The target was a tail assembly chaperone.

Target sequence: MNLSEFQPDTELVTVKRRKEDPFTFHVRGLNILDLTAIVKAHFPDLGALGDLYNKAGGATMTEASMVRLCHQLIGNAPGLVAHIIARATDNPDAVNGAARLPFMAQVDALQKIGRLTFEEAGSLKKMMADLQDALNLGSKDDQSPS

Starting binder sequence: NKDKDEKLETLGIIKGILKLLQILQGAYVGLYERDEGKDMSEEERKEFYKEVEENYKMMKALLKKAEKKEKKLKS

Co-folded model of the target and the binder:
Amino acid sequence: MNLSEFQPDTELVTVKRRKEDPFTFHVRGLNILDLTAIVKAHFPDLGALGDLYNKAGGATMTEASMVRLCHQLIGNAPGLVAHIIARATDNPDAVNGAARLPFMAQVDALQKIGRLTFEEAGSLKKMMADLQDALNLGSKDDQSPS
Amino acid sequence: NKDKDEKLETLGIIKGILKLLQILQGAYVGLYERDEGKDMSEEERKEFYKEVEENYKMMKALLKKAEKKEKKLKS
């Protein structure tokens, strides 16, 4: 099997429109490269994200608290949700389109991206191992010459 | 030393990634509650939230480690 033929799992997002046929697009899960690109683009805004997540419930988050979190993300980190969605469509140029999605479509897309990111076998474990390795390499280089 | 600013930037990126992963896990839980949680057995539901808790603990531990390393570099 050729690696260039690999296609990640996707989920369909459907956006109803008042006067036109529904608009549809596919999203995939995010990998470490996607996450790095998003962090670099939104670095000044990321300081508040930890507090918002914990206030919304952290590991006990519900659908209602996720909607509140998404509303706060849009208010505190403009463009972050849109950038996540655009990367997940393999079209980083689609940020403006993603930003124009109705709010509940952004929530639906984010939820499907989350499921795809966390359910893909081995993907989360690999990301965590890579992050831990990056932290440990810094430790080895931290010897102080005198 | 000469690369202190580069190390601090890398730690900031790692922390940002961990924060994004926590948000994506929240999105996952929200979808699970919407779509699957209504029809699950108590045992299936326990297993799901056990995995969520384990992932959250790991992300939190790595975030704490990154913050500790930042504090050392800034002192």

All structures and binding outcomes here were computed predictions, and none was measured experimentally.

## Candidate 1

Swapping in p.Gln25Asn, p.Ala27Met and p.Met59Leu gave a weaker predicted binder, so the starting design remained the incumbent. In binder helix 1, Asn25 still met target Phe118, and Met27 added target Cys70. In helix 2, Leu59 kept target Met128, but binder Leu18 lost it. Poorer packing there may have mattered, though no substitution was tested alone.

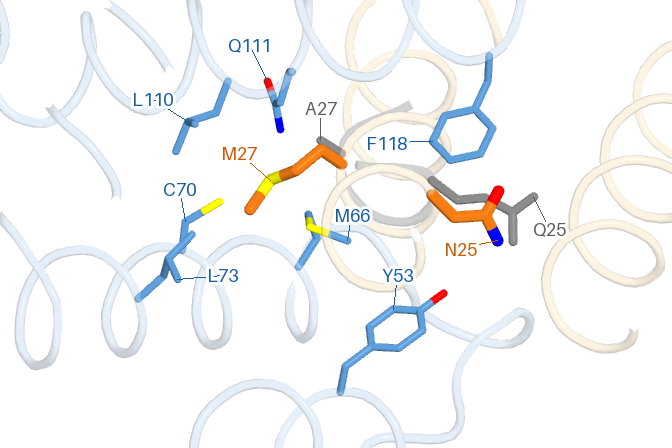
Substitutions p.Ala27Met and p.Gln25Asn (old side chains gray, new orange) beside target Met66, Cys70 and Phe118 (blue). The close-ups each come from a single predicted structure, whose polar contacts are dashed; the text counts only contacts that most of the models share.

## Candidate 2

With p.Arg34Tyr present in helix 1, the binder's modelled hold loosened. Arginine had formed a salt bridge with target Asp108 and a hydrogen bond with target Gln111, whereas tyrosine kept only the packing against target Glu63. An uncharged ring apparently could not replace those polar links.

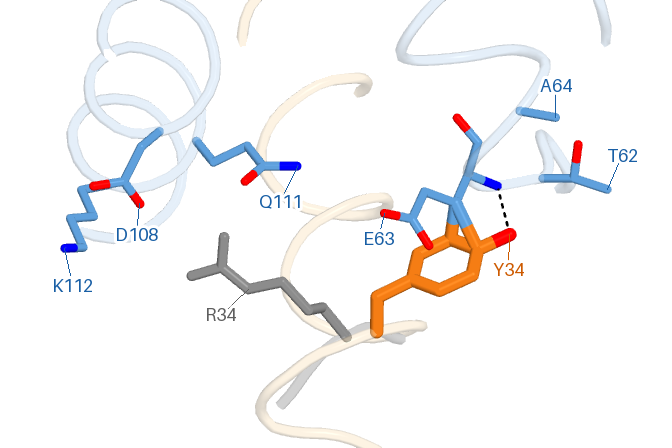
Substitution p.Arg34Tyr beside target Glu63, Asp108 and Gln111.

## Candidate 3

For predicted binding, the combination of p.Lys7Arg, p.Ile23Gln and p.Lys69Gly was neutral, and the incumbent stayed. In helix 1, Arg7 gained hydrogen bonds to the target backbone at Ala134 and Leu135, while Gln23 gave up most of isoleucine's hydrophobic packing. In helix 2, Gly69 lost lysine's bonds to target Leu135 and Ser139. Gains and losses may have cancelled.

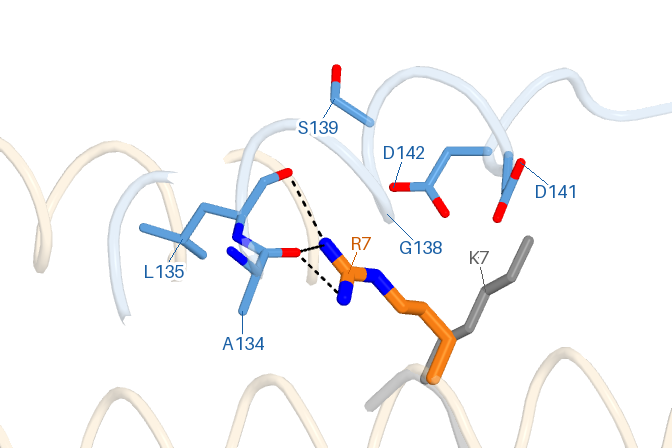
Substitution p.Lys7Arg beside target Ala134, Leu135 and Gly138.

## Candidate 4

Per the model, p.Leu20Ile, p.Gln25Asn and p.Leu62Met together probably left affinity unchanged, and they were not kept. Binder Ile20 retained target Leu35 and Ile38, trading Val39 and Leu80 for Leu46. Binder Asn25 stayed against target Phe118, and Met62 in helix 2 added target Leu131. Each substitution preserved side-chain character, which plausibly explained the tolerance.

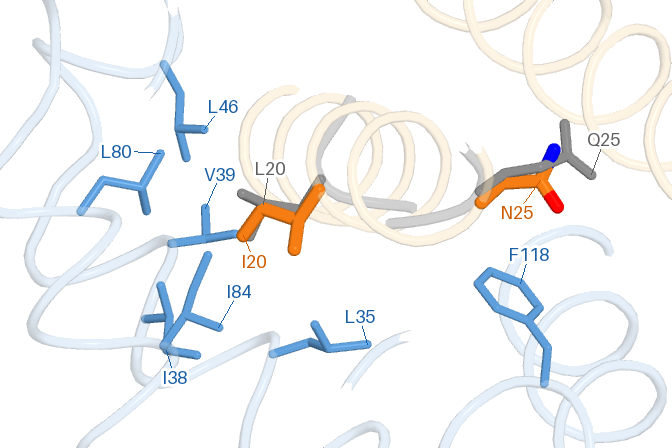
Substitutions p.Leu20Ile and p.Gln25Asn beside target Leu35, Ile38 and Phe118.

## Candidate 5

By the model's reckoning, the variant with p.Leu18Val, p.Gln22Phe and p.Ala27Met bound about as well as the incumbent, which remained. Along helix 1, the shorter Val18 lost target Met128, Phe22 lay against target Tyr53 as glutamine had, and Met27 again reached target Cys70. Methionine at position 27 was therefore tolerable in this company.

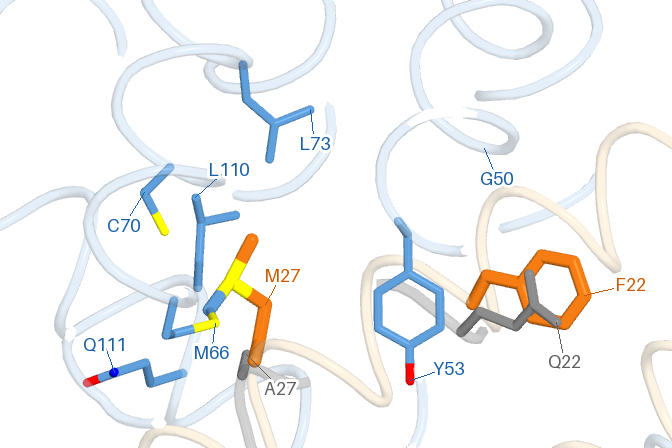
Substitutions p.Ala27Met and p.Gln22Phe beside target Tyr53, Met66 and Cys70.

## Candidate 6

Swapping in p.Gly30Ser produced a stronger predicted binder, which became the incumbent. Glycine in helix 1 had only grazed the target. Serine rested against target Met66 and hydrogen-bonded to target Gln111, suggesting that a small polar side chain filled unused space and supplied a partner for the amide.

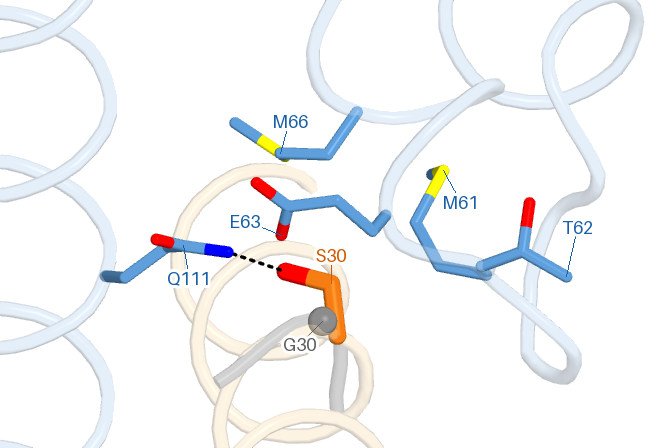
Substitution p.Gly30Ser beside target Met66 and Gln111.

## Candidate 7

With p.Ile14Val, p.Ser30Met and p.Leu62Met present, the predicted hold loosened. Binder Met30 reached target Val67 and Cys70 but lost the hydrogen bond to Gln111. Val14 in helix 1 lost target Ala134, while binder Met62 added target Leu131. The extra hydrophobic contact apparently did not repay the losses.

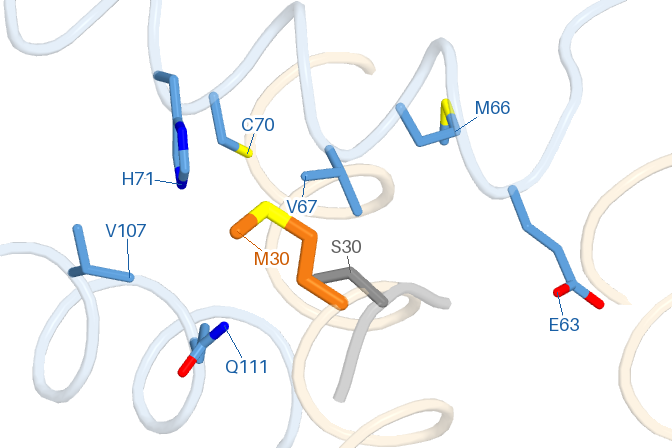
Substitution p.Ser30Met beside target Met66, Val67, Cys70 and Gln111.

## Candidate 8

As far as computed binding went, the set p.Ser30Gln, p.Met40His and p.Met59Leu was severely detrimental. Binder Gln30 still hydrogen-bonded to target Gln111 but shifted from Met66 to Val67. Binder Leu59 lost target Phe118, and loop position 40 made no lasting contact before or after. A bond to target Gln111 was thus insufficient; size at position 30 or shape at 59 may also have mattered.

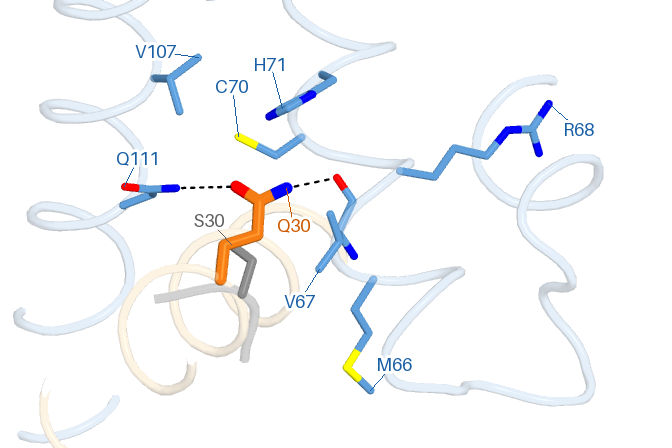
Substitution p.Ser30Gln beside target Met66, Val67 and Gln111.

## Candidate 9

Per the model, p.Leu21Ile, p.Gln22Leu and p.Tyr28Phe together probably lowered affinity sharply. In helix 1, Ile21 and Leu22 kept their predecessors' partners, but Phe28, lacking the hydroxyl, lost both packing and a hydrogen bond with target Glu119. Binder Lys19, Ile23 and Ala27 also shed contacts, so the hydroxyl was only one possible cause.

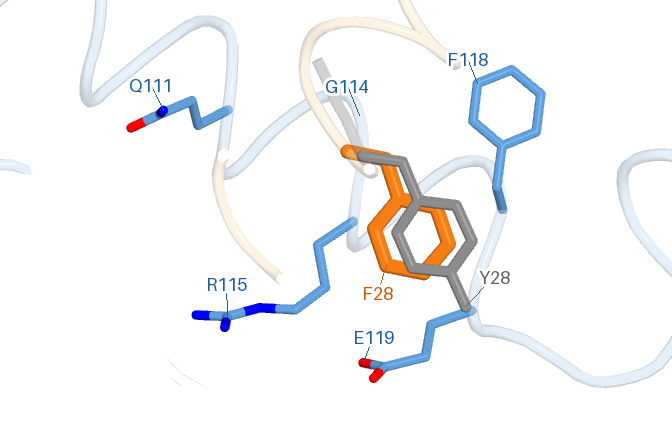
Substitution p.Tyr28Phe beside target Arg115, Phe118 and Glu119.

## Candidate 10

By the model's reckoning, the variant with p.Leu18Lys, p.Tyr28Ala and p.Arg34Gln was far weaker than the incumbent. It could not be placed reliably on the target, leaving its contacts unknown. Plausible causes, all in helix 1, were a charge facing target Met128 and Leu131, removal of the ring against target Phe118, and loss of the charge paired with target Asp108.

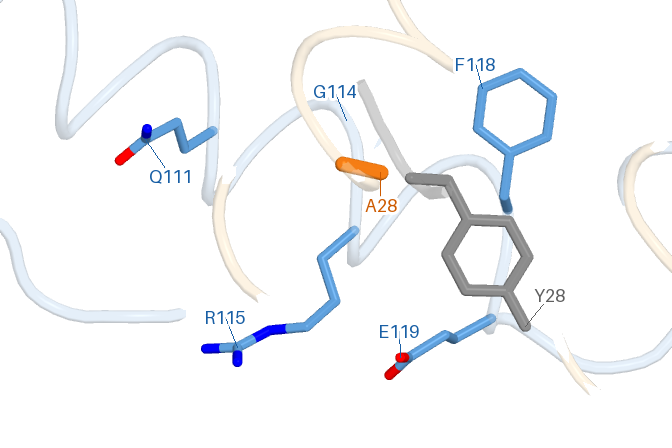
Substitution p.Tyr28Ala with target Arg115, Phe118 and Glu119.

## Candidate 11

Swapping in p.Leu11Lys, p.Ala27His and p.Asp35Trp along helix 1 left a much weaker predicted binder. His27 met target Cys70 and Leu110 in place of alanine's partners, Met66 and Gln111. Binder Lys11 leaned on target Leu135, and binder position 35 stayed unengaged. A polar ring may have suited position 27's largely hydrophobic surroundings poorly, though its effect was not isolated.

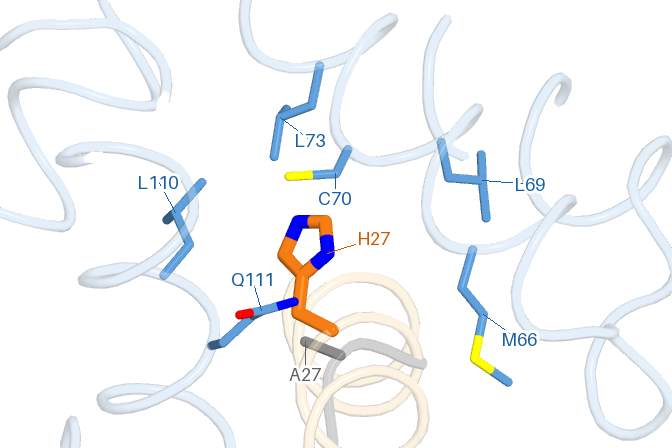
Substitution p.Ala27His beside target Met66, Cys70 and Leu110.

## Candidate 12

Once p.Leu20Lys was present, the modelled hold loosened greatly. This helix 1 leucine had nestled among target Leu35, Ile38, Val39 and Leu80, and lysine retained only Val39 and Leu80. Since isoleucine had been tolerated here, the likely cost was burying a charge in a hydrophobic pocket.

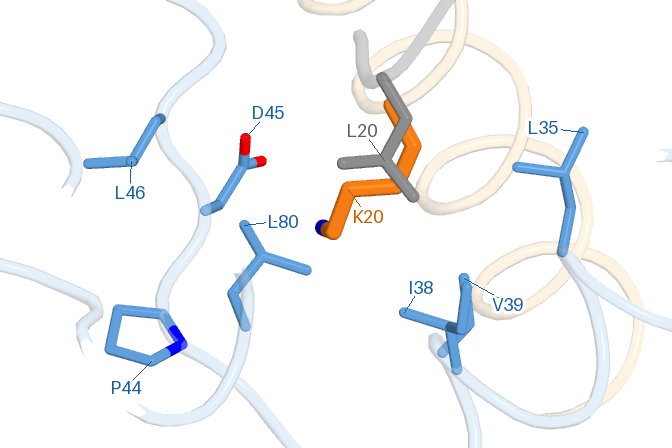
Substitution p.Leu20Lys beside target Leu35, Ile38, Val39 and Leu80.

## Candidate 13

For predicted binding, p.Ala66Val was neutral and was not carried forward. The larger helix 2 side chain reached target Leu135, but binder Leu62 lost that same partner. Binder Tyr28 also lost its hydrogen bond to target Glu119, suggesting that this bond alone did not explain candidate 9.

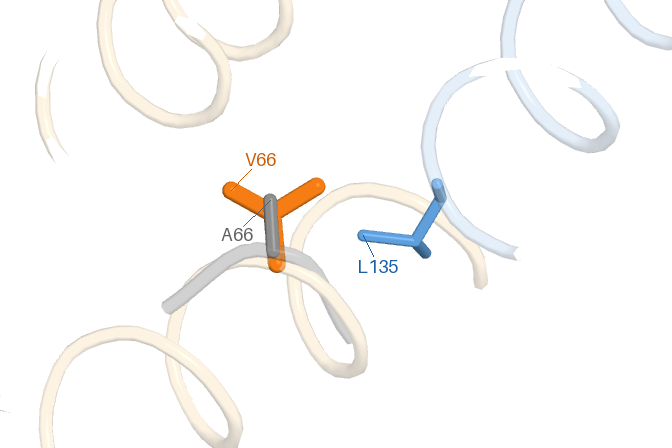
Substitution p.Ala66Val beside target Leu135.

## Candidate 14

Per the model, p.Leu11Phe, p.Ile14Ala and p.Glu36Arg together probably did not alter affinity, and the incumbent stood. In helix 1, Ala14 surrendered most packing against target Leu131, Ala134 and Leu135, while binder Phe11 settled against that last leucine, perhaps compensating. Binder Arg36 found no stable partner.

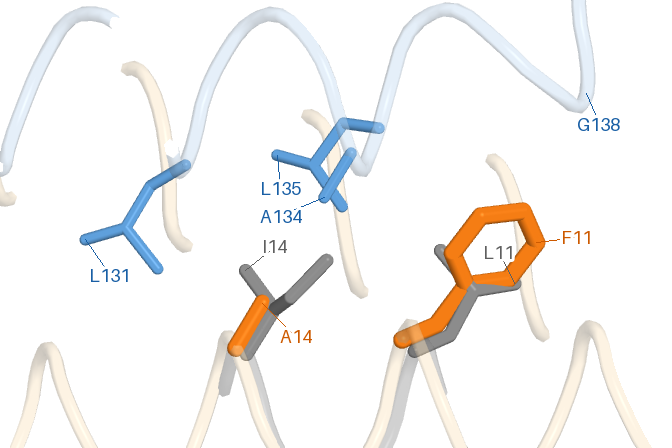
Substitutions p.Ile14Ala and p.Leu11Phe beside target Leu131, Ala134 and Leu135.

## Candidate 15

By the model's reckoning, the p.Glu36Lys variant matched the incumbent without replacing it. This helix 1 glutamate had only brushed target Arg115, and lysine made no persistent contact. The position seemed too peripheral for charge reversal to matter.

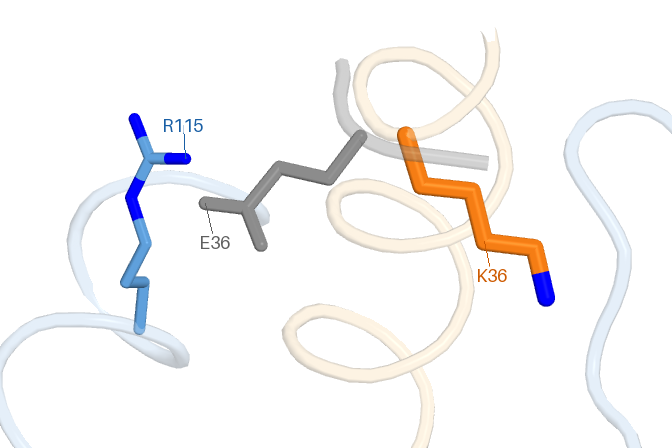
Substitution p.Glu36Lys near target Arg115.

## Candidate 16

Swapping in p.Gly26Phe, p.Tyr56Met and p.Lys65Thr left predicted binding like that of the incumbent, which stayed. Phe26 in helix 1 spread across target Tyr53, Met61, Ser65, Met66 and Leu69, where glycine had offered little. In helix 2, Met56 lost target Ala59, and Thr65 lost the hydrogen bond to target Asn136. These changes may have offset one another.

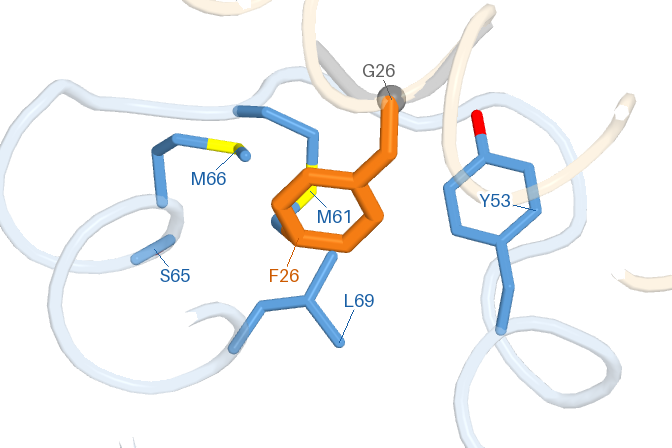
Substitution p.Gly26Phe beside target Tyr53, Met61, Met66 and Leu69.

## Candidate 17

With p.Ile23Phe, p.Gly37Ala and p.Tyr56Lys present, the predicted hold tightened, and this candidate became the incumbent. Phe23 in helix 1 kept target Leu49, Leu69 and Leu73 and added Met66, Ile84 and Leu110. Binder position 37 remained off the interface, while Lys56 in helix 2 kept target Ala59 but lost Tyr53. Fuller occupation of a hydrophobic pocket was a plausible explanation, although the gain belonged to the set.

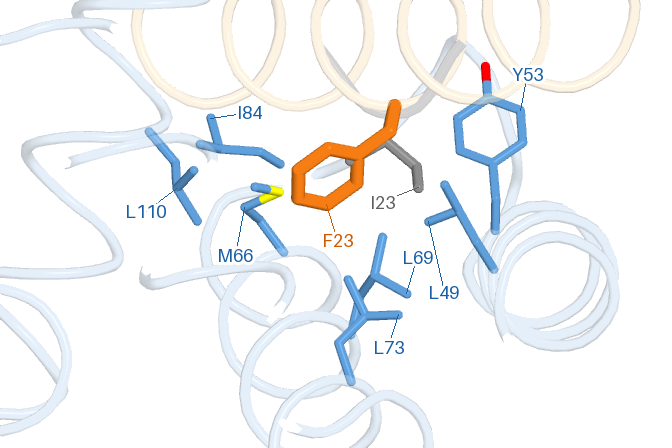
Substitution p.Ile23Phe beside target Leu49, Met66, Ile84 and Leu110.

## Candidate 18

As far as modelled binding went, the set p.Lys19Phe, p.Phe23Ile and p.Ser30Gly was detrimental. In helix 1, Phe19 met target Gly50 instead of Leu46, Ile23 kept only target Leu49, and Gly30 lost target Met66 and the bond to Gln111. The result fitted useful roles for binder Phe23 and Ser30 without separating them from the change at position 19.

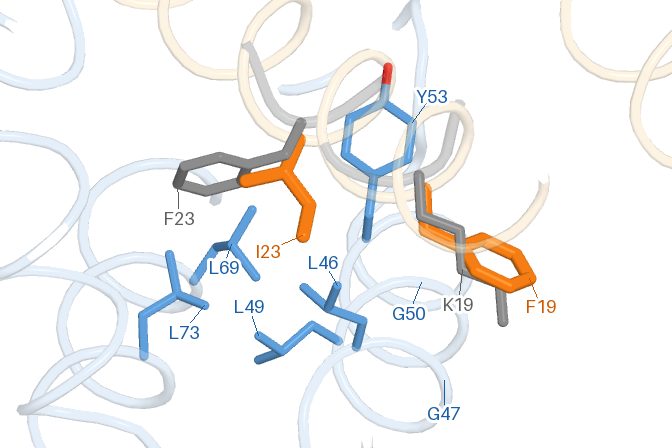
Substitutions p.Phe23Ile and p.Lys19Phe beside target Leu46, Leu49 and Gly50.

## What the predictions favored

Candidate 17 was the best design overall, predicted to bind far better than the start. It carried p.Ile23Phe, p.Gly30Ser, p.Gly37Ala and p.Tyr56Lys.

Final binder sequence: NKDKDEKLETLGIIKGILKLLQFLQGAYVSLYERDEAKDMSEEERKEFYKEVEENKKMMKALLKKAEKKEKKLKS

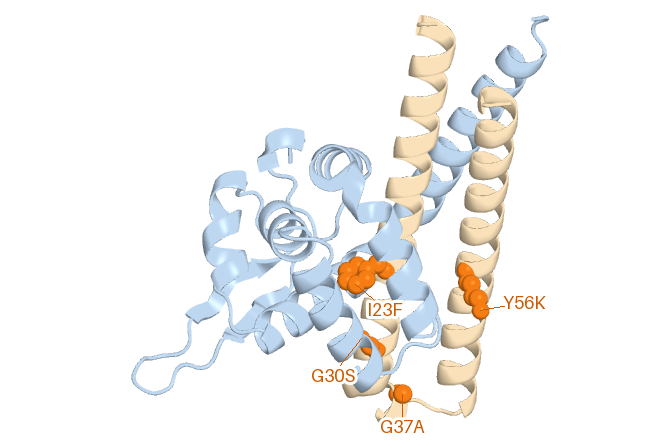
The final complex, with the target pale blue, the binder pale orange and side chains differing from the start as orange spheres.

The predictions favored a hydrophobic face on binder helix 1. Its Ile17, Leu20 and Leu21 gathered around target Leu35, and its Phe23 filled the pocket lined by target Leu49, Met66 and Leu110. Binder Ile14 and Leu18, with Met58, Met59 and Leu62 from helix 2, covered the target stretch from Met128 to Leu135.

Beside that core, the favored binder had a small hydrogen-bonding serine at position 30 for target Gln111, a positive arginine at 34 for target Asp108 and, less certainly, tyrosine at 28 against target Phe118 and Glu119. Binder positions 36 and 66 tolerated the substitutions tried.

The clearest things to avoid in the binder were lysine at position 20 and tyrosine in place of Arg34. Long side chains at 30, histidine at 27, replacement of Tyr28 and leucine at 59 also accompanied weaker predicted binding, but were only tested alongside other substitutions.